# Side-chain substitutions in a CheW minibinder

The target is the chemotaxis protein CheW from Myxococcota: MRHDNAIGKNMVGFMVGDTHYAVDILRVREIVNPLCVVSVPHCPTYVVGVADHRGQTIPVVDMHRRFGLQPAPDSRRSKWIIADASGVDVGLAVDSVTSVFGVASSDLRAPPTLAITSAARFIAGVASHEGSLVFLVDLDAIATDEDLAAPLVAALPSGGRE

The starting binder has 86 residues: MMMYIEYLERMSKRYPDNEEFRELKKEFDELLEDFEEFWAEVEREGGPGKMSEEQEEIYEDYAEAFEMIHRKKLQLQIKYLDEEDQ

The two are predicted to dock like this:
């Protein structure tokens, strides 16, 4: 079965600005409404802060900032996608979540080398879904070794508890 | 696994006439029970590093089944999250 290379992927779709993105469903823990965020000093500008998700402190990434886009309009429809980025659970703050859908491997294309998209370095591929393009996000590129681990370390309960 | 249990129990309580949550929870509970029996046998026989080829195939079937439940759970979350805000 797996030897036949007819492998599809299930994806979670979401909007950032006017563009439709998706991530691998196997990397997604949960989709939630935004939680309370605590600011953390010295974190990257695209990290809003940290939140408690089911007893775990996670960093929250503003996807407009991460992609170098204009700030989002205030919206009650924004959601967080809780996902695994290089072994760290992170909240991805997005404008909306669209759907869960499948992408056949034969429909997956290499990412465009586009000078016109500020998110280009985070794109692992492109697919067509319901007549429009969806950009598949490389969650590991969203996380860098020094970018996401540092907020979690800074947010850990300090020795004050001990 | 506790994330699935908490979500489905909370949503079943909030929407008691909605069979989707109850049916998914039943499917999850049955799959988990079957998997736990299988995994107990794997552990008794020396752990995952000692699995036979047949056991590895069975494990992959469980993995696919859990992925389908995960997909269904996320679809429900997408469908009902705006109502949770209220």
């Amino acid at each position: 079965m797996r030897h036949d290379n007819a492998i599809g992927k299930n994806m979670v779709g979401f909007m950032v600005g006017d563009t439709h993105y998706a991530v691998d469903i196997l990397r997604v823990r949960e989709i939630v409404n935004p939680l309370c965020v605590v600011s953390v000093p010295h974190c990257p500008t695209y990290v809003v802060g940290v939140a408690d998700h089911r007893g775990q402190t996670i960093p929250v990434v503003d996807m407009h900032r991460r992609f170098g886009l204009q700030p989002a309009p205030d919206s009650r429809r924004s959601k967080w996608i809780i996902a695994d980025a290089s072994g760290v659970d992170v909240g991805l703050a997005v404008d909306s979540v669209t759907s869960v859908f499948g992408v056949a491997s034969s429909d997956l294309r290499a990412p465009p080398t586009l000078a016109i998209t500020s998110a280009a370095r985070f794109i692992a591929g492109v697919a067509s879904h319901e007549g429009s393009l969806v950009f598949l996000v490389d969650l590991d590129a969203i996380a860098t070794d020094e970018d996401l681990a540092a907020p979690l370390v800074a947010a850990l309960p300090s020795g004050g508890r001990e | 696994m506790m994330m699935y249990i908490e979500y489905l129990e909370r949503m079943s309580k909030r929407y008691p006439d909605n069979e989707e949550f109850r049916e998914l929870k039943k499917e999850f509970d049955e799959l988990l029970e079957d998997f736990e029996e299988f995994w107990a046998e794997v552990e008794r026989e020396g752990g995952p590093g000692k699995m036979s080829e047949e056991q590895e195939e069975i494990y992959e079937d469980y993995a696919e089944a859990f992925e389908m439940i995960h997909r269904k759970k996320l679809q429900l979350q997408i469908k009902y999250l705006d109502e949770e805000d209220q």

Binder helix 3 lies across a hydrophobic patch formed by target Ile25, Val28, Ile31, Val97 and Val100. Helix 1 sits beside the target's charged Arg29, Glu30 and Arg54. All structures and outcomes here are computed predictions, and no binding has been measured. Each mutant is compared with the parent, the best design so far.

1. Would M3Q+L74F+L81V make the complex more or less stable? Far less stable, in the prediction. Binder Met3 rests against target Arg29, Glu30 and Arg54, whereas Gln3 only grazes Arg29. In helix 3, Val81 loses target Ile31, while Phe74 keeps leucine's neighbours and adds target Arg29. The ring may fit poorly, but the three effects cannot be separated.

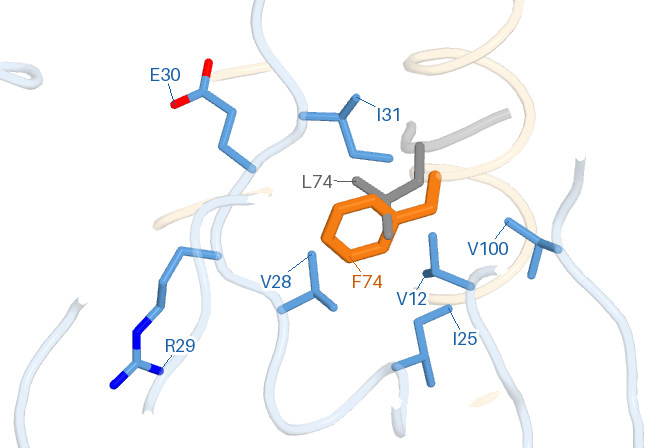
L74F beside target Ile25, Val28 and Ile31, with the old side chain gray, the new one orange and target residues blue. Only one of the repeated predictions is pictured each time, with dashes for its possible hydrogen bonds; the text goes by what most predictions agree on, which may be fewer bonds.

2. What does K73R+L81V do to target engagement? Little change is predicted, and the parent stays. Binder Arg73 preserves lysine's hydrogen bond to the backbone of target Arg29. Binder Val81 gives up target Ile31 but still meets Val32 and Lys79, suggesting that L81V is not the main problem in mutant 1.

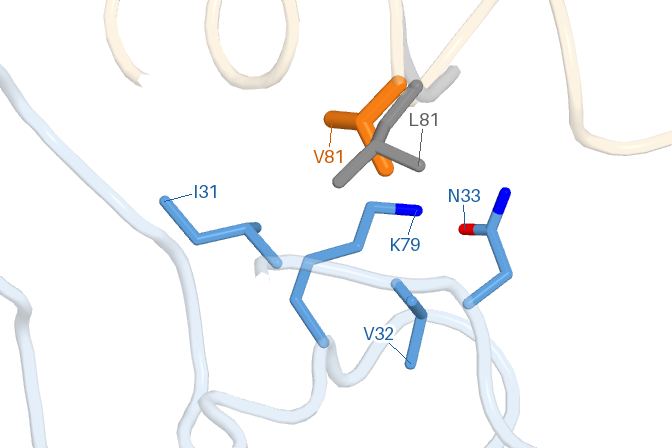
L81V with target Ile31, Val32, Asn33 and Lys79.

3. Does K73E+L74K push affinity up or down? Predicted affinity goes down. Binder Glu73 cannot donate the hydrogen bond to the target's Arg29 backbone. Binder Lys74 bonds there instead, but loses leucine's packing against target Glu30 and Ile31. Placing a charge on this hydrophobic patch is probably costly.

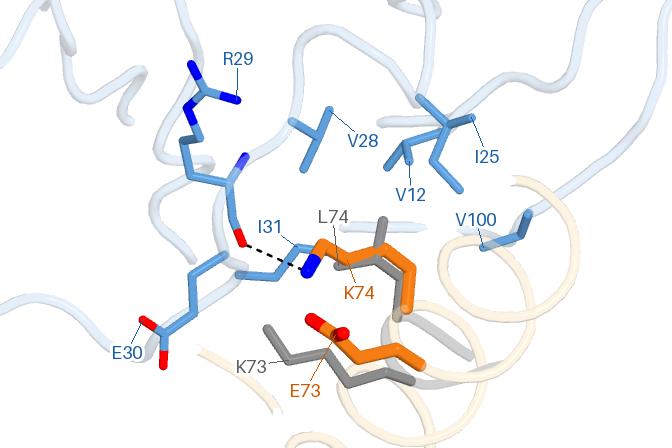
L74K and K73E with target Ile25, Arg29, Glu30 and Ile31.

4. Which way does binding move with E67L+L74A+I78M? Sharply downward, as modelled. In the parent, Glu67 hydrogen-bonds to target Asn10, Leu74 covers the hydrophobic patch, and Ile78 meets target Ile31, Val97 and Ser99. The mutant cannot be placed reliably, so a lost polar bond and a cavity left by alanine are only plausible explanations.

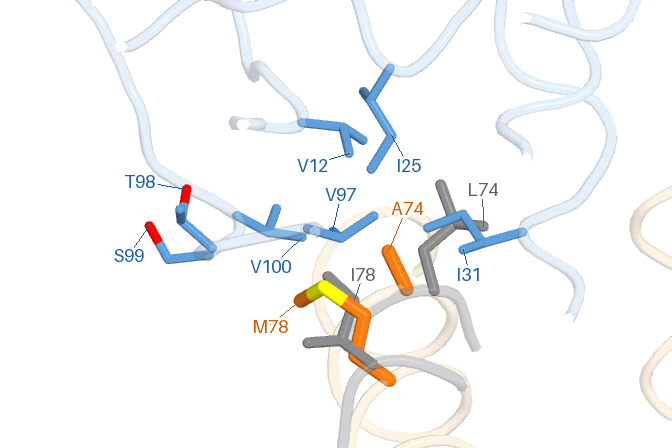
I78M and L74A with target Ile25, Ile31, Val97 and Ser99.

5. Should we expect E67M+H70V+R71F to boost binding? No, expect a large decline. The parent's Glu67 and Arg71 hydrogen-bond to target Asn10, and its His70 to the backbone of target Ile25 and Val28. Removing all these polar groups together may leave helix 3 poorly anchored, though the mutant's position is too uncertain to tell.

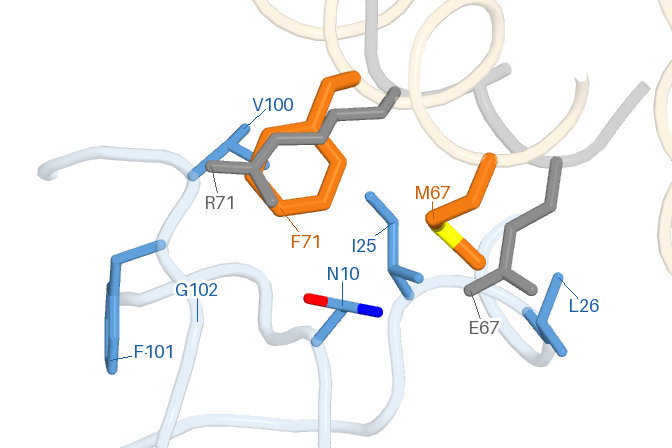
R71F and E67M with target Asn10, Ile25, Leu26 and Val100.

6. With R71E+L74M+E84R, would the binder hold on more firmly? No, the predicted hold is far weaker. Binder Glu71 keeps the bond to target Asn10 but loses Val100, and binder Met74 loses target Glu30. The binder's Glu84 only brushes target Asn33, and Arg84 finds no lasting partner. Poorer packing along helix 3 may be responsible.

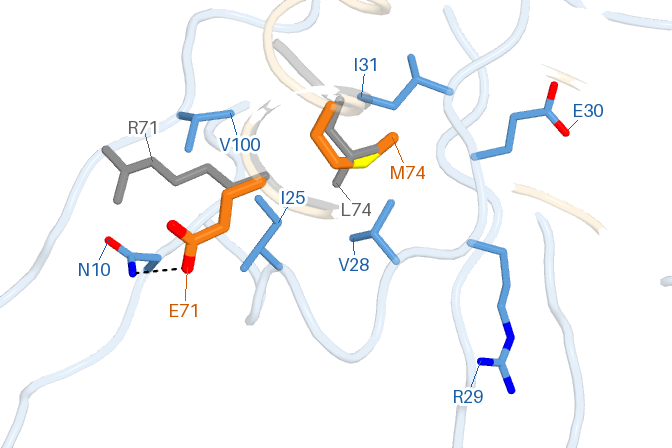
L74M and R71E with target Asn10, Ile25, Glu30 and Val100.

7. If L74F+L81P goes into the binder, is the complex more or less stable? It is predicted to be much less stable. Both parent leucines contact target Ile31, and the mutant has no dependable placement to compare. Proline may distort the end of helix 3, while phenylalanine may crowd the patch.

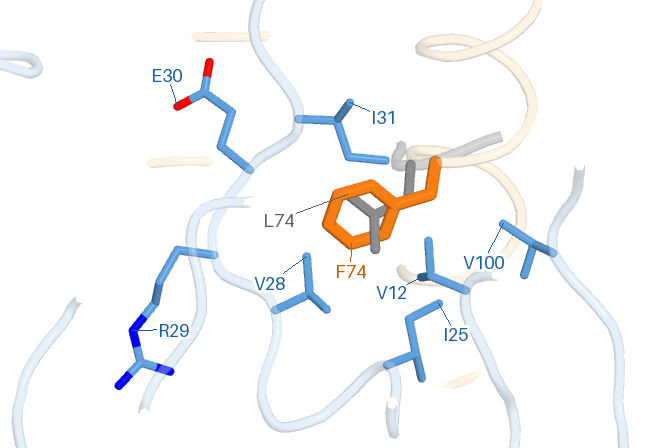
L74F with target Ile25, Val28 and Ile31.

8. What follows for target engagement from Y7D+R71Y? Stronger engagement is predicted, and this mutant becomes the parent. In helix 1, Tyr7 has no consistent partner, whereas Asp7 forms a salt bridge with target Arg54, despite the nearby Glu30. Binder Tyr71 trades arginine's hydrogen bond to target Asn10 for one to the Val100 backbone and adds packing against Phe101. A ring tipped with a hydroxyl seems suited to this strand, though either substitution could supply the gain.

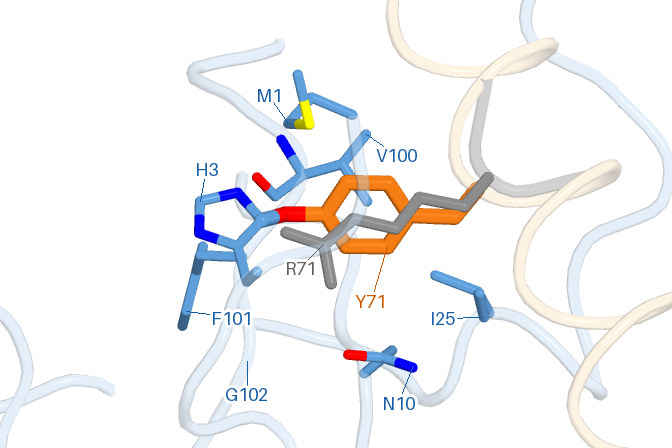
R71Y with target Asn10, Ile25, Val100 and Phe101.

9. Does M3K+H70V+K73R send affinity up or down? Up, by prediction, and all three carry forward. Binder Val70 gives up histidine's backbone bonds and nestles against target Ile25 and Leu26, while binder Arg73 bonds to the backbone of both target Val28 and Arg29. Binder Lys3 lies against target Arg29 despite their like charges, perhaps offset by that arginine's new salt bridges to binder Glu6 and Asp7. H70V also appears in mutant 5, so its companions probably matter.

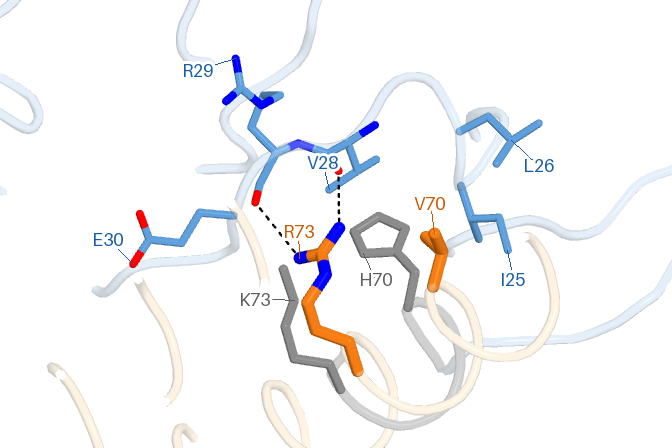
H70V and K73R with target Ile25, Leu26, Val28 and Arg29.

10. In which direction does D7E+E60K+Q75Y move binding? Computed binding moves downward. Binder Glu7 keeps the salt bridge to target Arg29 but brings its charge near Glu30. In helix 3, Lys60 loses glutamate's contact with target Arg2, and Tyr75 only skims target Val100, where glutamine packs. Binder Arg10 also loses its bonds to target Arg29 and Glu30. Repulsion and lost contacts may both contribute.

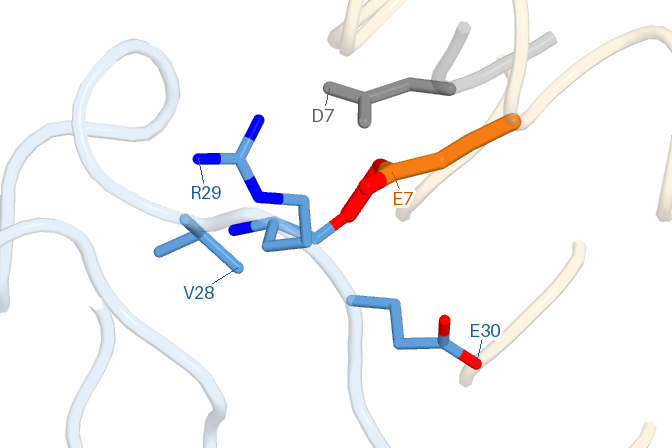
D7E with target Val28, Arg29 and Glu30.

11. Is D7E+Q77Y likely to improve binding? No, a steep drop is expected. The parent's Gln77 hydrogen-bonds to the backbone of target Ile31, whereas Tyr77 meets only target Glu30. Binder Glu7 still pairs with target Arg29, but binder Lys3, Glu6 and Arg10 each lose an interaction with it. The larger side chains may disturb how the two helices sit.

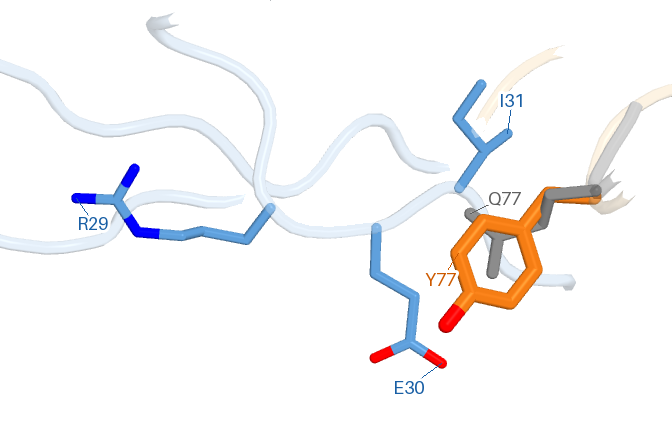
Q77Y with target Arg29, Glu30 and Ile31.

12. Would L74M+D85E give a firmer grip? No, the modelled grip is much looser. Binder Met74 keeps leucine's partners and also reaches target Val12 and Val100, so its contacts do not explain the drop. Near the binder's end, Glu85 replaces aspartate's salt bridge to target Lys79 with a hydrogen bond to Asn33. That exchange, or methionine's flexibility, could be the cost.

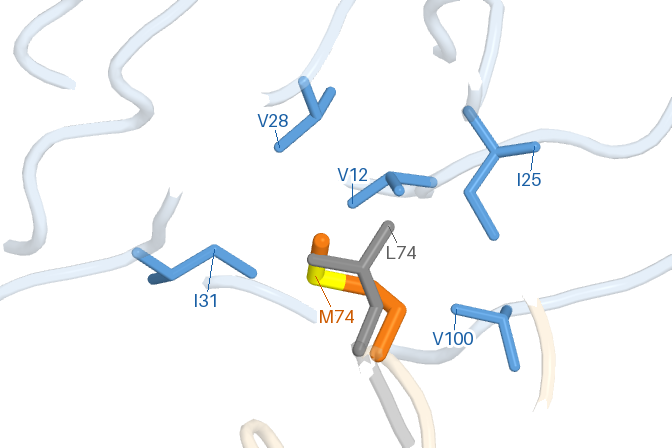
L74M with target Val12, Ile25, Val28, Ile31 and Val100.

13. Does the complex gain or lose stability with E64D+E67D+L74F? A large loss is predicted. The shorter acids apparently fall short: binder Asp64 loses the salt bridge to target Arg2, and binder Asp67 the hydrogen bond to target Asn10. Binder Phe74 adds contact with target Arg29 and Glu30, but binder Glu6 and Asp7 lose their bridges to that arginine.

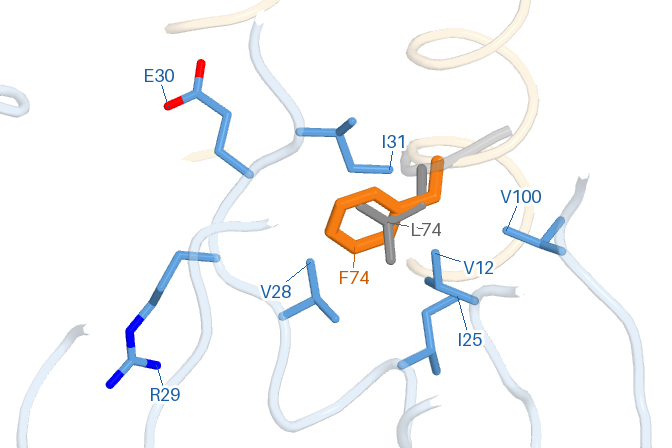
L74F with target Val28, Arg29, Glu30 and Ile31.

14. How does K13E+R14K+Q77L affect target engagement? Predicted engagement strengthens, making this the new parent. Binder position 13 has no persistent target contact before or after. In the binder's loop, Arg14 bonds to target Glu30 and the Ile31 backbone, whereas Lys14 scarcely reaches them. Binder Leu77 likewise loses glutamine's bond to target Ile31. These losses do not explain the gain. Relief of repulsion between binder Arg14 and target Arg54 may help, as may leucine's preference for helices.

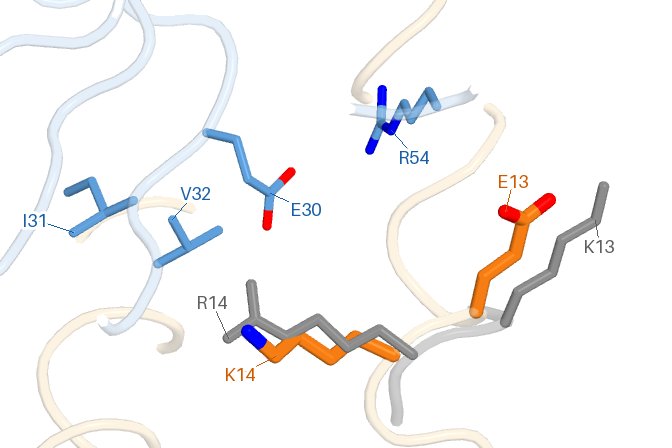
R14K and K13E with target Glu30, Ile31, Val32 and Arg54.

15. Does K3Q+E60Q+V70I raise or lower affinity? Neither, the prediction suggests, so the parent is kept. Binder Gln3 gives up lysine's salt bridges to target Asp84 and Asp89 but also sheds the like charge beside Arg29, perhaps an even trade. Binder Ile70 keeps target Ile25 and loses Leu26, while binder position 60 has no regular partner either way.

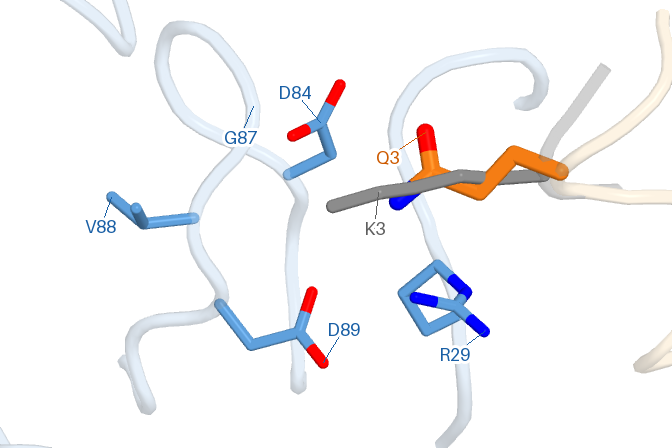
K3Q with target Arg29, Asp84, Gly87 and Asp89.

The best design is mutant 14, which carries M3K+Y7D+K13E+R14K+H70V+R71Y+K73R+Q77L and is predicted to bind far better than the start, with a confidently modelled interface: MMKYIEDLERMSEKYPDNEEFRELKKEFDELLEDFEEFWAEVEREGGPGKMSEEQEEIYEDYAEAFEMIVYKRLQLLIKYLDEEDQ

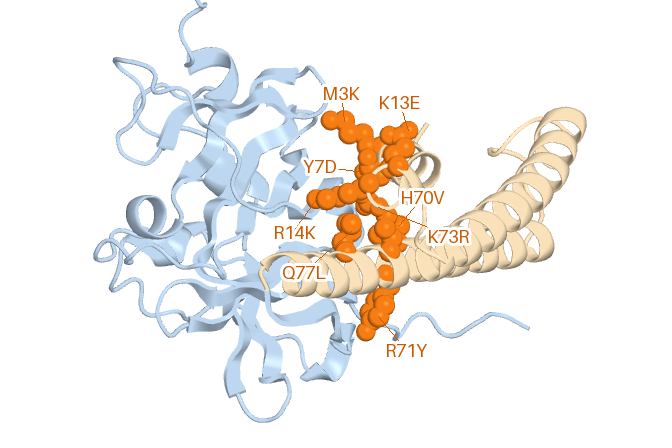
The final complex, with the target pale blue, the binder pale orange and side chains that differ from the start as orange spheres.

Against CheW, the predictions favor an aliphatic face on binder helix 3, with Leu74, Ile78 and Leu81 gathered around target Ile31. Valine seems tolerated at binder position 81. Beside this core, they favor binder Val70 or Ile70 against target Ile25, and binder Tyr71 for both packing and a backbone bond to target Val100.

Around the edge, the favored design has polar side chains of suitable reach. Binder Glu67, Arg73 and Asp85 meet target Asn10, the Arg29 backbone and Lys79, respectively, while binder Glu6 and Asp7 face the target's arginines. Because the substitutions come in groups, each individual preference is an inference.

The predictions argue most consistently against replacing binder Leu74: every mutant with phenylalanine, methionine, alanine or lysine there fares worse, though always alongside other substitutions. They also discourage proline in helix 3, tyrosine at binder position 75 or 77, lengthening binder Asp7, shortening binder Glu67, and making binder positions 67, 70 and 71 nonpolar all at once.